# Exploring a nanobody interface with a SWIM zinc finger protein

Our target was a SWIM zinc finger family protein from Bacillaceae: MRDFSELMIEMEIHVNETIMKRGLTYYRENRIMDADIFPTHVHGIVNGKGDDYDTIVYLDQFENSICTCPFNGYCKHIAALVFYVQDHNEFMVEETNSFPAEIRGFSKDDLVQMIQTLGERNSFIRQAVLDYIRKEKP

Our starting binder was a nanobody of 117 residues: QVQLQESGGGLVQAGGSLRLSCAASGSVDDIRINGWYRQAPGKQRELVAVINNQGTFYADSVKGRFTISRDNAKNTVYLQMDSLRPEDTAVYYCNARTNDDSDEPYWGQGTQVTVSS

Predicted starting complex, target first:
Amino acid sequence: MRDFSELMIEMEIHVNETIMKRGLTYYRENRIMDADIFPTHVHGIVNGKGDDYDTIVYLDQFENSICTCPFNGYCKHIAALVFYVQDHNEFMVEETNSFPAEIRGFSKDDLVQMIQTLGERNSFIRQAVLDYIRKEKP
Amino acid sequence: QVQLQESGGGLVQAGGSLRLSCAASGSVDDIRINGWYRQAPGKQRELVAVINNQGTFYADSVKGRFTISRDNAKNTVYLQMDSLRPEDTAVYYCNARTNDDSDEPYWGQGTQVTVSS
């Protein structure tokens, strides 16, 4: 379980109290629609009144955190995402772009065996592999 | 009323470069153009890059190849796209927002980028 006490301190330094309260309200209203947690940052989709915002919180460099909303500064969406990360620290998701690198660490024969084994165990995986083969390399 | 104009798209060979522009006009006192998105045929629209006063963000698929910048005097946001790949082929959109939470975003019509192998 990752400790985010430094992140909370950095937020309190940069984000005024009123915005933090609004952010806590946003979090408690379940407005974090999706969140991908990476080693250096979290990318969240935060629901607003008229649209969703892409919100990025940097875990070790909070001052660089950014949002697509029109607010100038550290917005309630950033604050909401920080509260989300604090409460969901046991569900840290590994960076998904490590998948290509990890796959490249196996030989061709090992990868073929892996696909065969997974396809034998899971019909959805088997069908997805077959669909890819038939569409990409007719 | 807010009007957005994307420009700079076109056909380019793989490895080439394009520079996209998004300019906002109209009733623009509090308007912000903060992001570029793209949508390839048959796929959902995805975030490409964000810029504001705090910094920038890039999707992993474009990091190191694309650069977002802003000219505040012209209320214009740019996307410099280098080392283009066929998978960058998409309609590129910017959006603009006036106030948080109160209005739907404004989207332009988009500009087509096509990267041939």

The site spanned several target strands and the loops around Asp51 and from Ser65 to Tyr74. At the outset, the nanobody's CDR2 lay against target Ile56, Ile66 and Thr68, while its CDR3 reached target Asp51, Tyr53 and Pro70.

Every structure and every verdict on binding came from computation, and none from measurement. Residues are numbered sequentially along each chain, not by an antibody scheme. Each mutant was made from the best nanobody so far, which we'll call the parent sequence.

## 1. Gln54 to Leu

With Gln54 to Leu, predicted binding weakened. This CDR2 glutamine had rested against target Gly73 and Tyr74 and hydrogen-bonded to the tyrosine. A leucine side chain cannot make that bond, which may have mattered, but the mutant could not be placed reliably on the target, so its contacts were unknown.

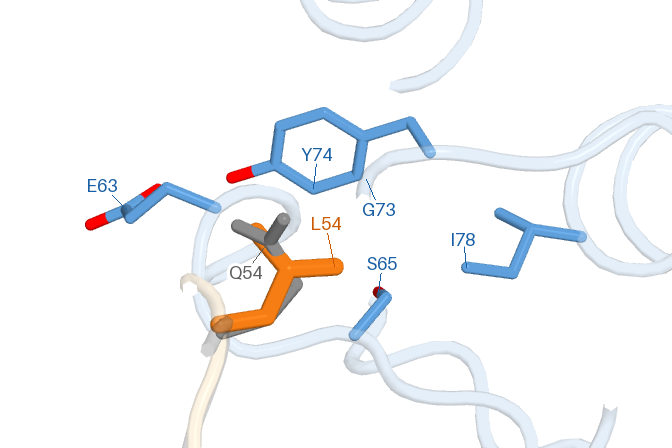
Gln54 to Leu, with the old side chain in gray, the new one in orange, and target residues including Gly73 and Tyr74 in blue. Throughout, dashed lines are the polar contacts of just the one model drawn; the text counts only contacts that most of the models share.

## 2. Asp101 to Val

Binding-wise, the Asp101 to Val mutant was predicted to be impaired. In CDR3, the aspartate had formed a salt bridge with target Lys76 and hydrogen bonds to target Tyr26 and, through its own backbone, Tyr53. Losing the carboxylate was a plausible cause, although the modelled complex was too uncertain to show what valine did instead.

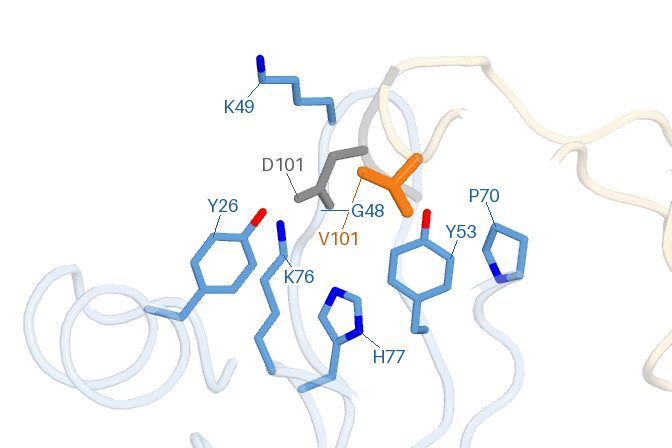
Asp101 to Val, with target residues including Tyr26, Tyr53 and Lys76.

## 3. Gly55 to Asn

Gly55 to Asn appeared highly beneficial to computed binding. The CDR2 glycine had only grazed target Ile66. Asparagine settled against target Asn64 and Ile66 and hydrogen-bonded to the backbone of Glu63, Asn64 and Ser65.

An amide can both donate and accept hydrogen bonds, which suits exposed backbone where a helix gives way to a loop. That gain apparently outweighed a loss next door, where binder Gln54 gave up its contact with target Gly73 and its bond to Tyr74. This mutant became the parent sequence.

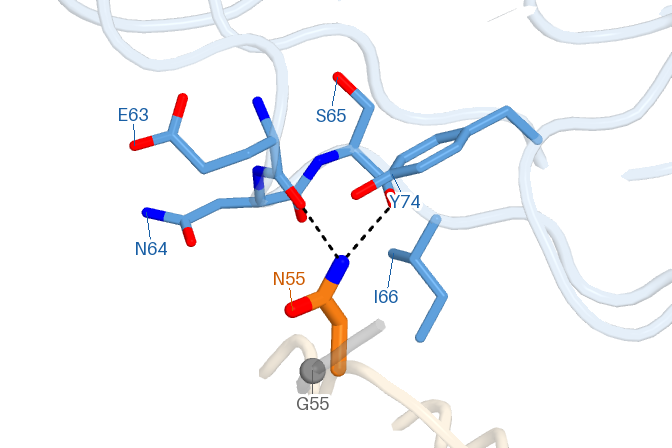
Gly55 to Asn, beside target Glu63, Asn64, Ser65 and Ile66.

## 4. Tyr58 to Glu

Following Tyr58 to Glu, the target was expected to be bound better than by the parent sequence. Neither residue at this CDR2 position kept a steady contact with the target.

Elsewhere, binder Tyr37 gained packing against target Asp54, and binder Asp101 gained a backbone hydrogen bond to target Tyr53 and contact with Pro70. Binder Asn34 lost its bond to the backbone of target Cys69, and binder Arg97 lost packing against target Asp51 and Pro70. These mixed shifts did not clearly explain the improvement. Glu58 was carried forward.

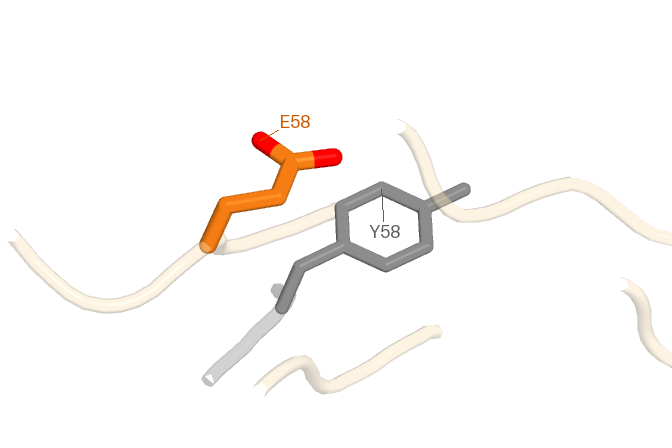
Tyr58 to Glu, with no target residue near enough to be drawn.

## 5. Arg32 to Asn

Relative to the parent sequence, Arg32 to Asn made the modelled interaction weaker. The CDR1 arginine had lain against target Pro70 and hydrogen-bonded to the backbone of both Cys69 and Pro70. Asparagine kept only the bond to Pro70, perhaps because it was too short to do more. A new contact between binder Ser102 and target Lys49 evidently did not compensate, and Arg32 stayed.

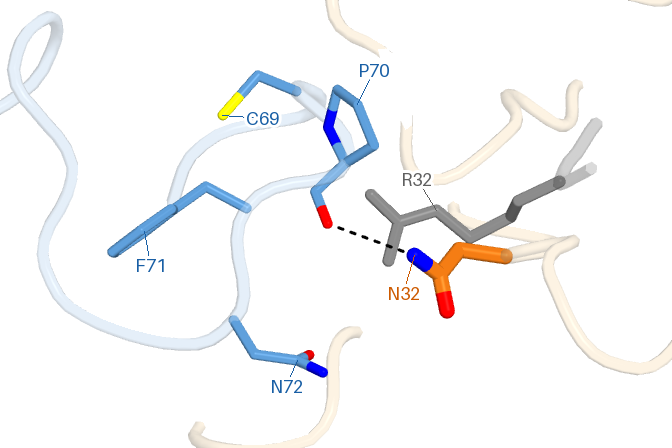
Arg32 to Asn, alongside the target loop from Cys69 to Asn72.

## 6. Ile33 to Val

After Ile33 to Val, the predicted affinity was higher. This CDR1 isoleucine had made no lasting target contact, yet valine, one carbon smaller, nestled against target Thr68.

Binder Gln54 also gained a hydrogen bond to target Asn72, and framework Asp60 met target Phe38 and hydrogen-bonded to His41. Meanwhile, binder Tyr37 let go of target Asp54, and binder Leu47 of target His43. Such scattered changes suggested that the smaller side chain let the nanobody sit a little differently. Val33 joined the parent sequence.

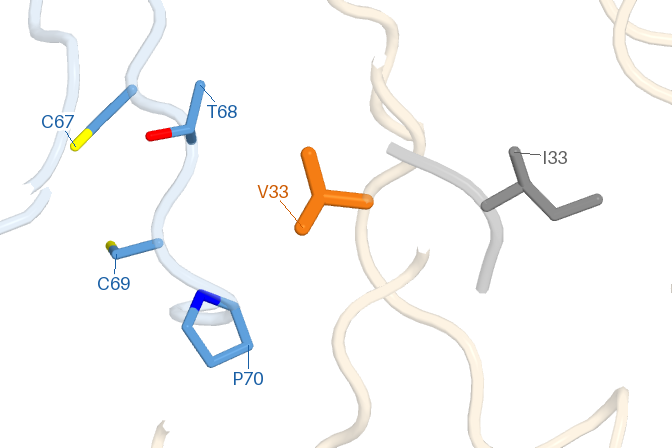
Ile33 to Val near target Cys67 through Pro70, with the old binder overlaid on the new pose.

## 7. Arg97 to Ile

With Arg97 to Ile, computed binding weakened sharply. In the current parent sequence, this CDR3 arginine formed a salt bridge with target Asp51, lay against Tyr53 and Pro70, and hydrogen-bonded to the backbone of Thr68. Isoleucine merely rested on target Thr68 and Pro70. A short hydrocarbon seemed a poor substitute for a long side chain with a charged, hydrogen-bonding tip, and the mutation was dropped.

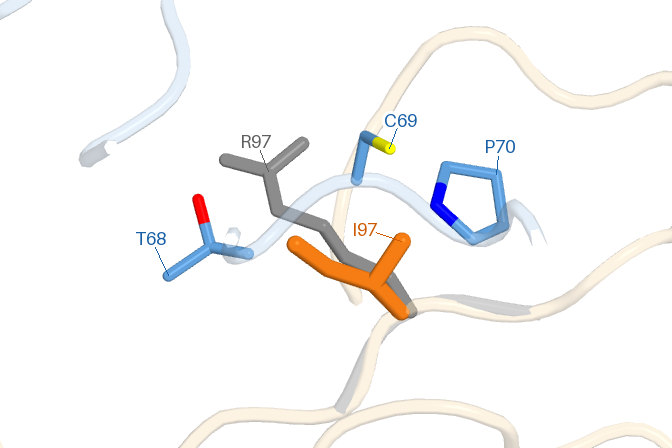
Arg97 to Ile near target Thr68, Cys69 and Pro70, with the old binder overlaid on the new pose.

## 8. Ile51 to Val

In predicted binding, the Ile51 to Val mutant was essentially unchanged. Both side chains at this CDR2 position only brushed target Ile66, so there was probably little contact to lose. The parent sequence kept Ile51.

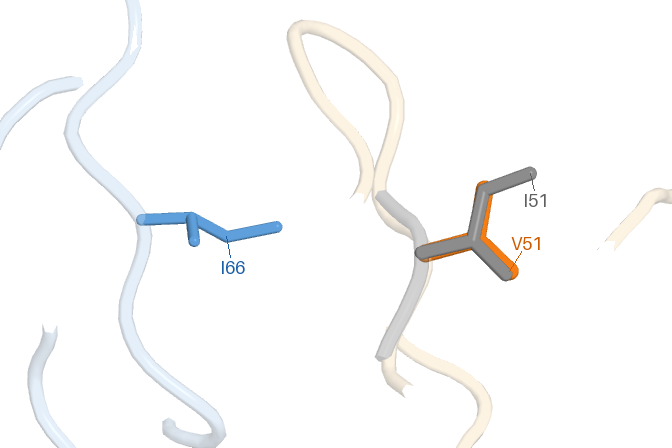
Ile51 to Val, with target Ile66.

## 9. Phe57 to Asp

Phe57 to Asp appeared detrimental to modelled binding. The CDR2 phenylalanine had covered His41 and Ile56 on the target's strands. Aspartate instead touched target Tyr58 and Ile66 and hydrogen-bonded to that tyrosine, as did binder Lys63. The new polar bonds apparently did not repay the lost packing of the ring, and Phe57 was retained.

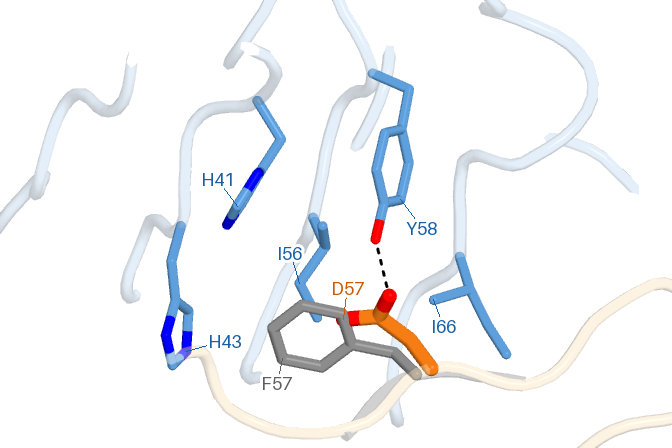
Phe57 to Asp, among target residues including His41, Ile56, Tyr58 and Ile66.

## 10. Asn55 to Gln

Following Asn55 to Gln, the target was predicted to be bound less well than by the parent sequence. Glutamine preserved this CDR2 position's packing against target Asn64 and Ile66 and its bond to the backbone of Glu63, but lost the backbone bonds to Asn64 and Ser65. One extra methylene probably carried the amide past the spot where it could reach them all. Asn55 remained.

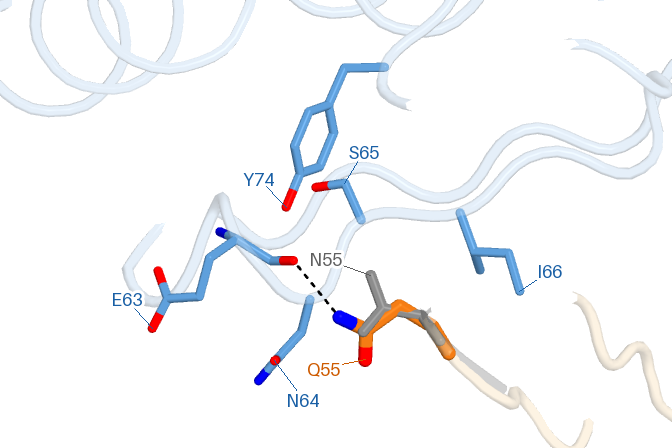
Asn55 to Gln, beside target Glu63, Asn64, Ser65 and Ile66.

## 11. Arg97 to Ser

Relative to the parent sequence, Arg97 to Ser made the computed interaction weaker. Serine touched only target Pro70, giving up the salt bridge to Asp51, the packing against Tyr53 and the bond to the Thr68 backbone. Farther along CDR3, Asp101 gained a salt bridge with target Lys76, which may have made the setback smaller than with isoleucine. Arg97 was kept.

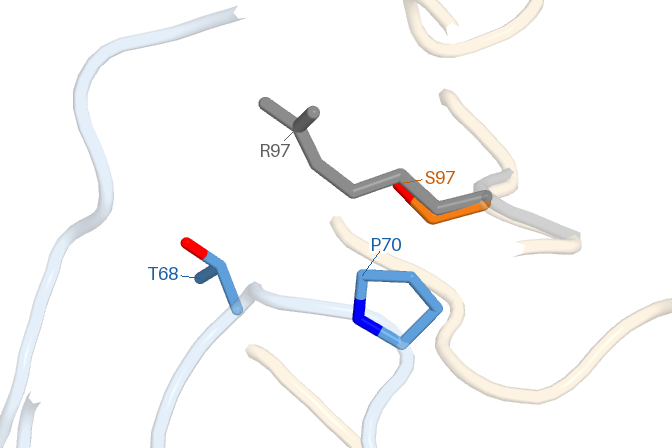
Arg97 to Ser near target Thr68 and Pro70, with the old binder overlaid on the new pose.

## 12. Asn52 to Met

After Asn52 to Met, the expected affinity was lower. Both residues at this CDR2 position leaned on target Ile66. Binder Gln54 lost its hydrogen bond to target Asn72, but binder Arg32 gained contact with that residue, binder Tyr37 hydrogen-bonded to target Asp54, and the backbone of binder Thr56 bonded to target Tyr58. The contacts therefore offered no clear reason for the decline. Asn52 stayed.

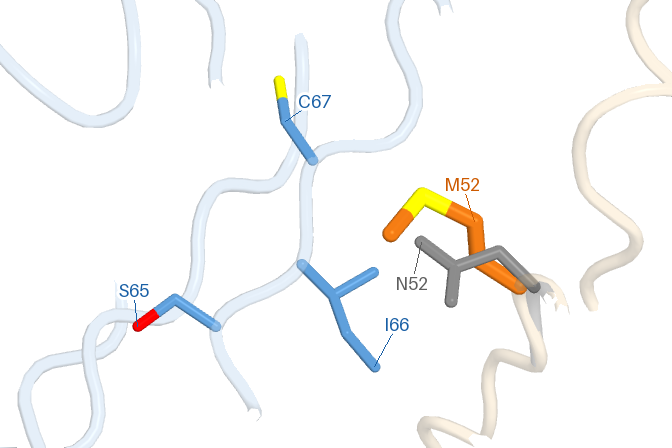
Asn52 to Met near target Ser65, Ile66 and Cys67, with the old binder overlaid on the new pose.

## 13. Ile51 to Ala

Ile51 to Ala appeared largely inconsequential for predicted binding. Like isoleucine and valine, alanine made only glancing contact with target Ile66, which supported the idea that this side chain contributed little to the interface. The parent sequence was left as it was.

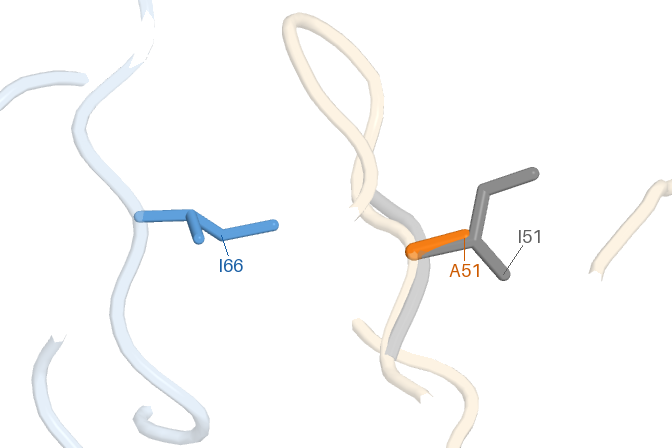
Ile51 to Ala near target Ile66, with the old binder overlaid on the new pose.

## 14. Phe57 to Ile

With Phe57 to Ile, modelled binding weakened greatly. Isoleucine kept contact with target Ile56 and added Tyr58 and Ile66, but no longer reached His41. Binder Gln54 also lost its bond to target Asn72. Being hydrophobic was evidently not enough here, and a branched side chain may have fitted poorly where a flat ring had lain. The mutation was discarded.

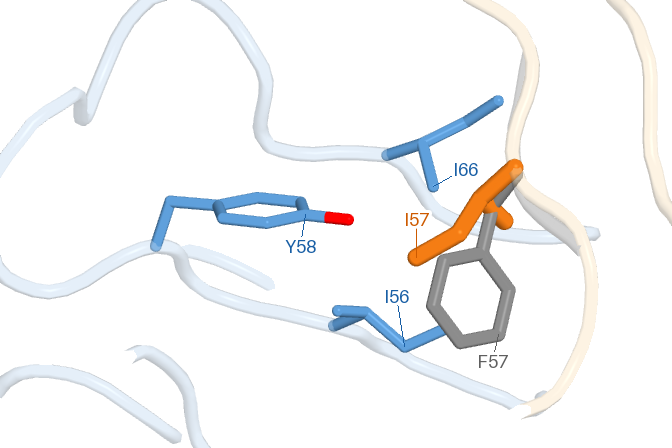
Phe57 to Ile, with target Ile56, Tyr58 and Ile66.

## 15. Phe57 to Met

Binding-wise, the Phe57 to Met mutant was computed to be impaired. Methionine lay against target Ile56 and Ile66, and its flexibility may explain why it cost less than isoleucine. Still, all three replacements lost target His41, suggesting that the ring's ability to span His41 and Ile56 mattered. Phe57 stayed in place.

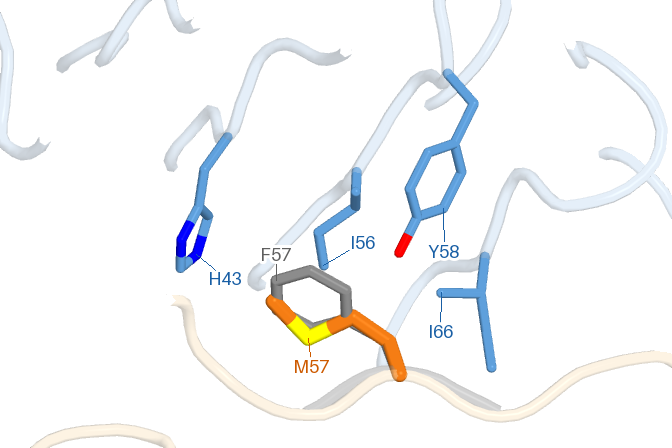
Phe57 to Met, with target His43, Ile56, Tyr58 and Ile66.

## The resulting design and its lessons

The best design overall combined Ile33 to Val, Gly55 to Asn and Tyr58 to Glu. It was predicted to bind far better than the starting nanobody, with a confidently modelled interface.

Its sequence was: QVQLQESGGGLVQAGGSLRLSCAASGSVDDIRVNGWYRQAPGKQRELVAVINNQNTFEADSVKGRFTISRDNAKNTVYLQMDSLRPEDTAVYYCNARTNDDSDEPYWGQGTQVTVSS

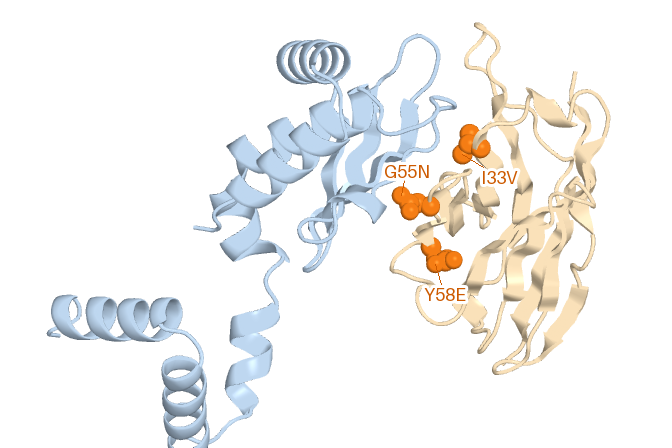
The whole final complex, with the target in pale blue, the binder in pale orange, and binder Val33, Asn55 and Glu58 side chains as orange spheres.

So what does this target want from a binder? The predictions favored three anchors: an asparagine at 55 to meet the target backbone from Glu63 to Ser65, a phenylalanine ring at 57 across target His41 and Ile56, and an arginine at 97 to pair with target Asp51 while reaching Tyr53, Thr68 and Pro70.

Around those anchors, they favored a long arginine at 32 against target Pro70, a compact valine at 33 against target Thr68, and glutamate over tyrosine at 58, for reasons that remained unclear. Binder position 51 tolerated smaller side chains without benefit.

The predictions argued against the hydrophobic replacements tried at binder Asn52, Gln54 and Asp101, though the last two were tested only in the starting design. They also argued against lengthening the amide at 55, giving up the ring at 57, or trading the arginine at 97 for a short, uncharged side chain.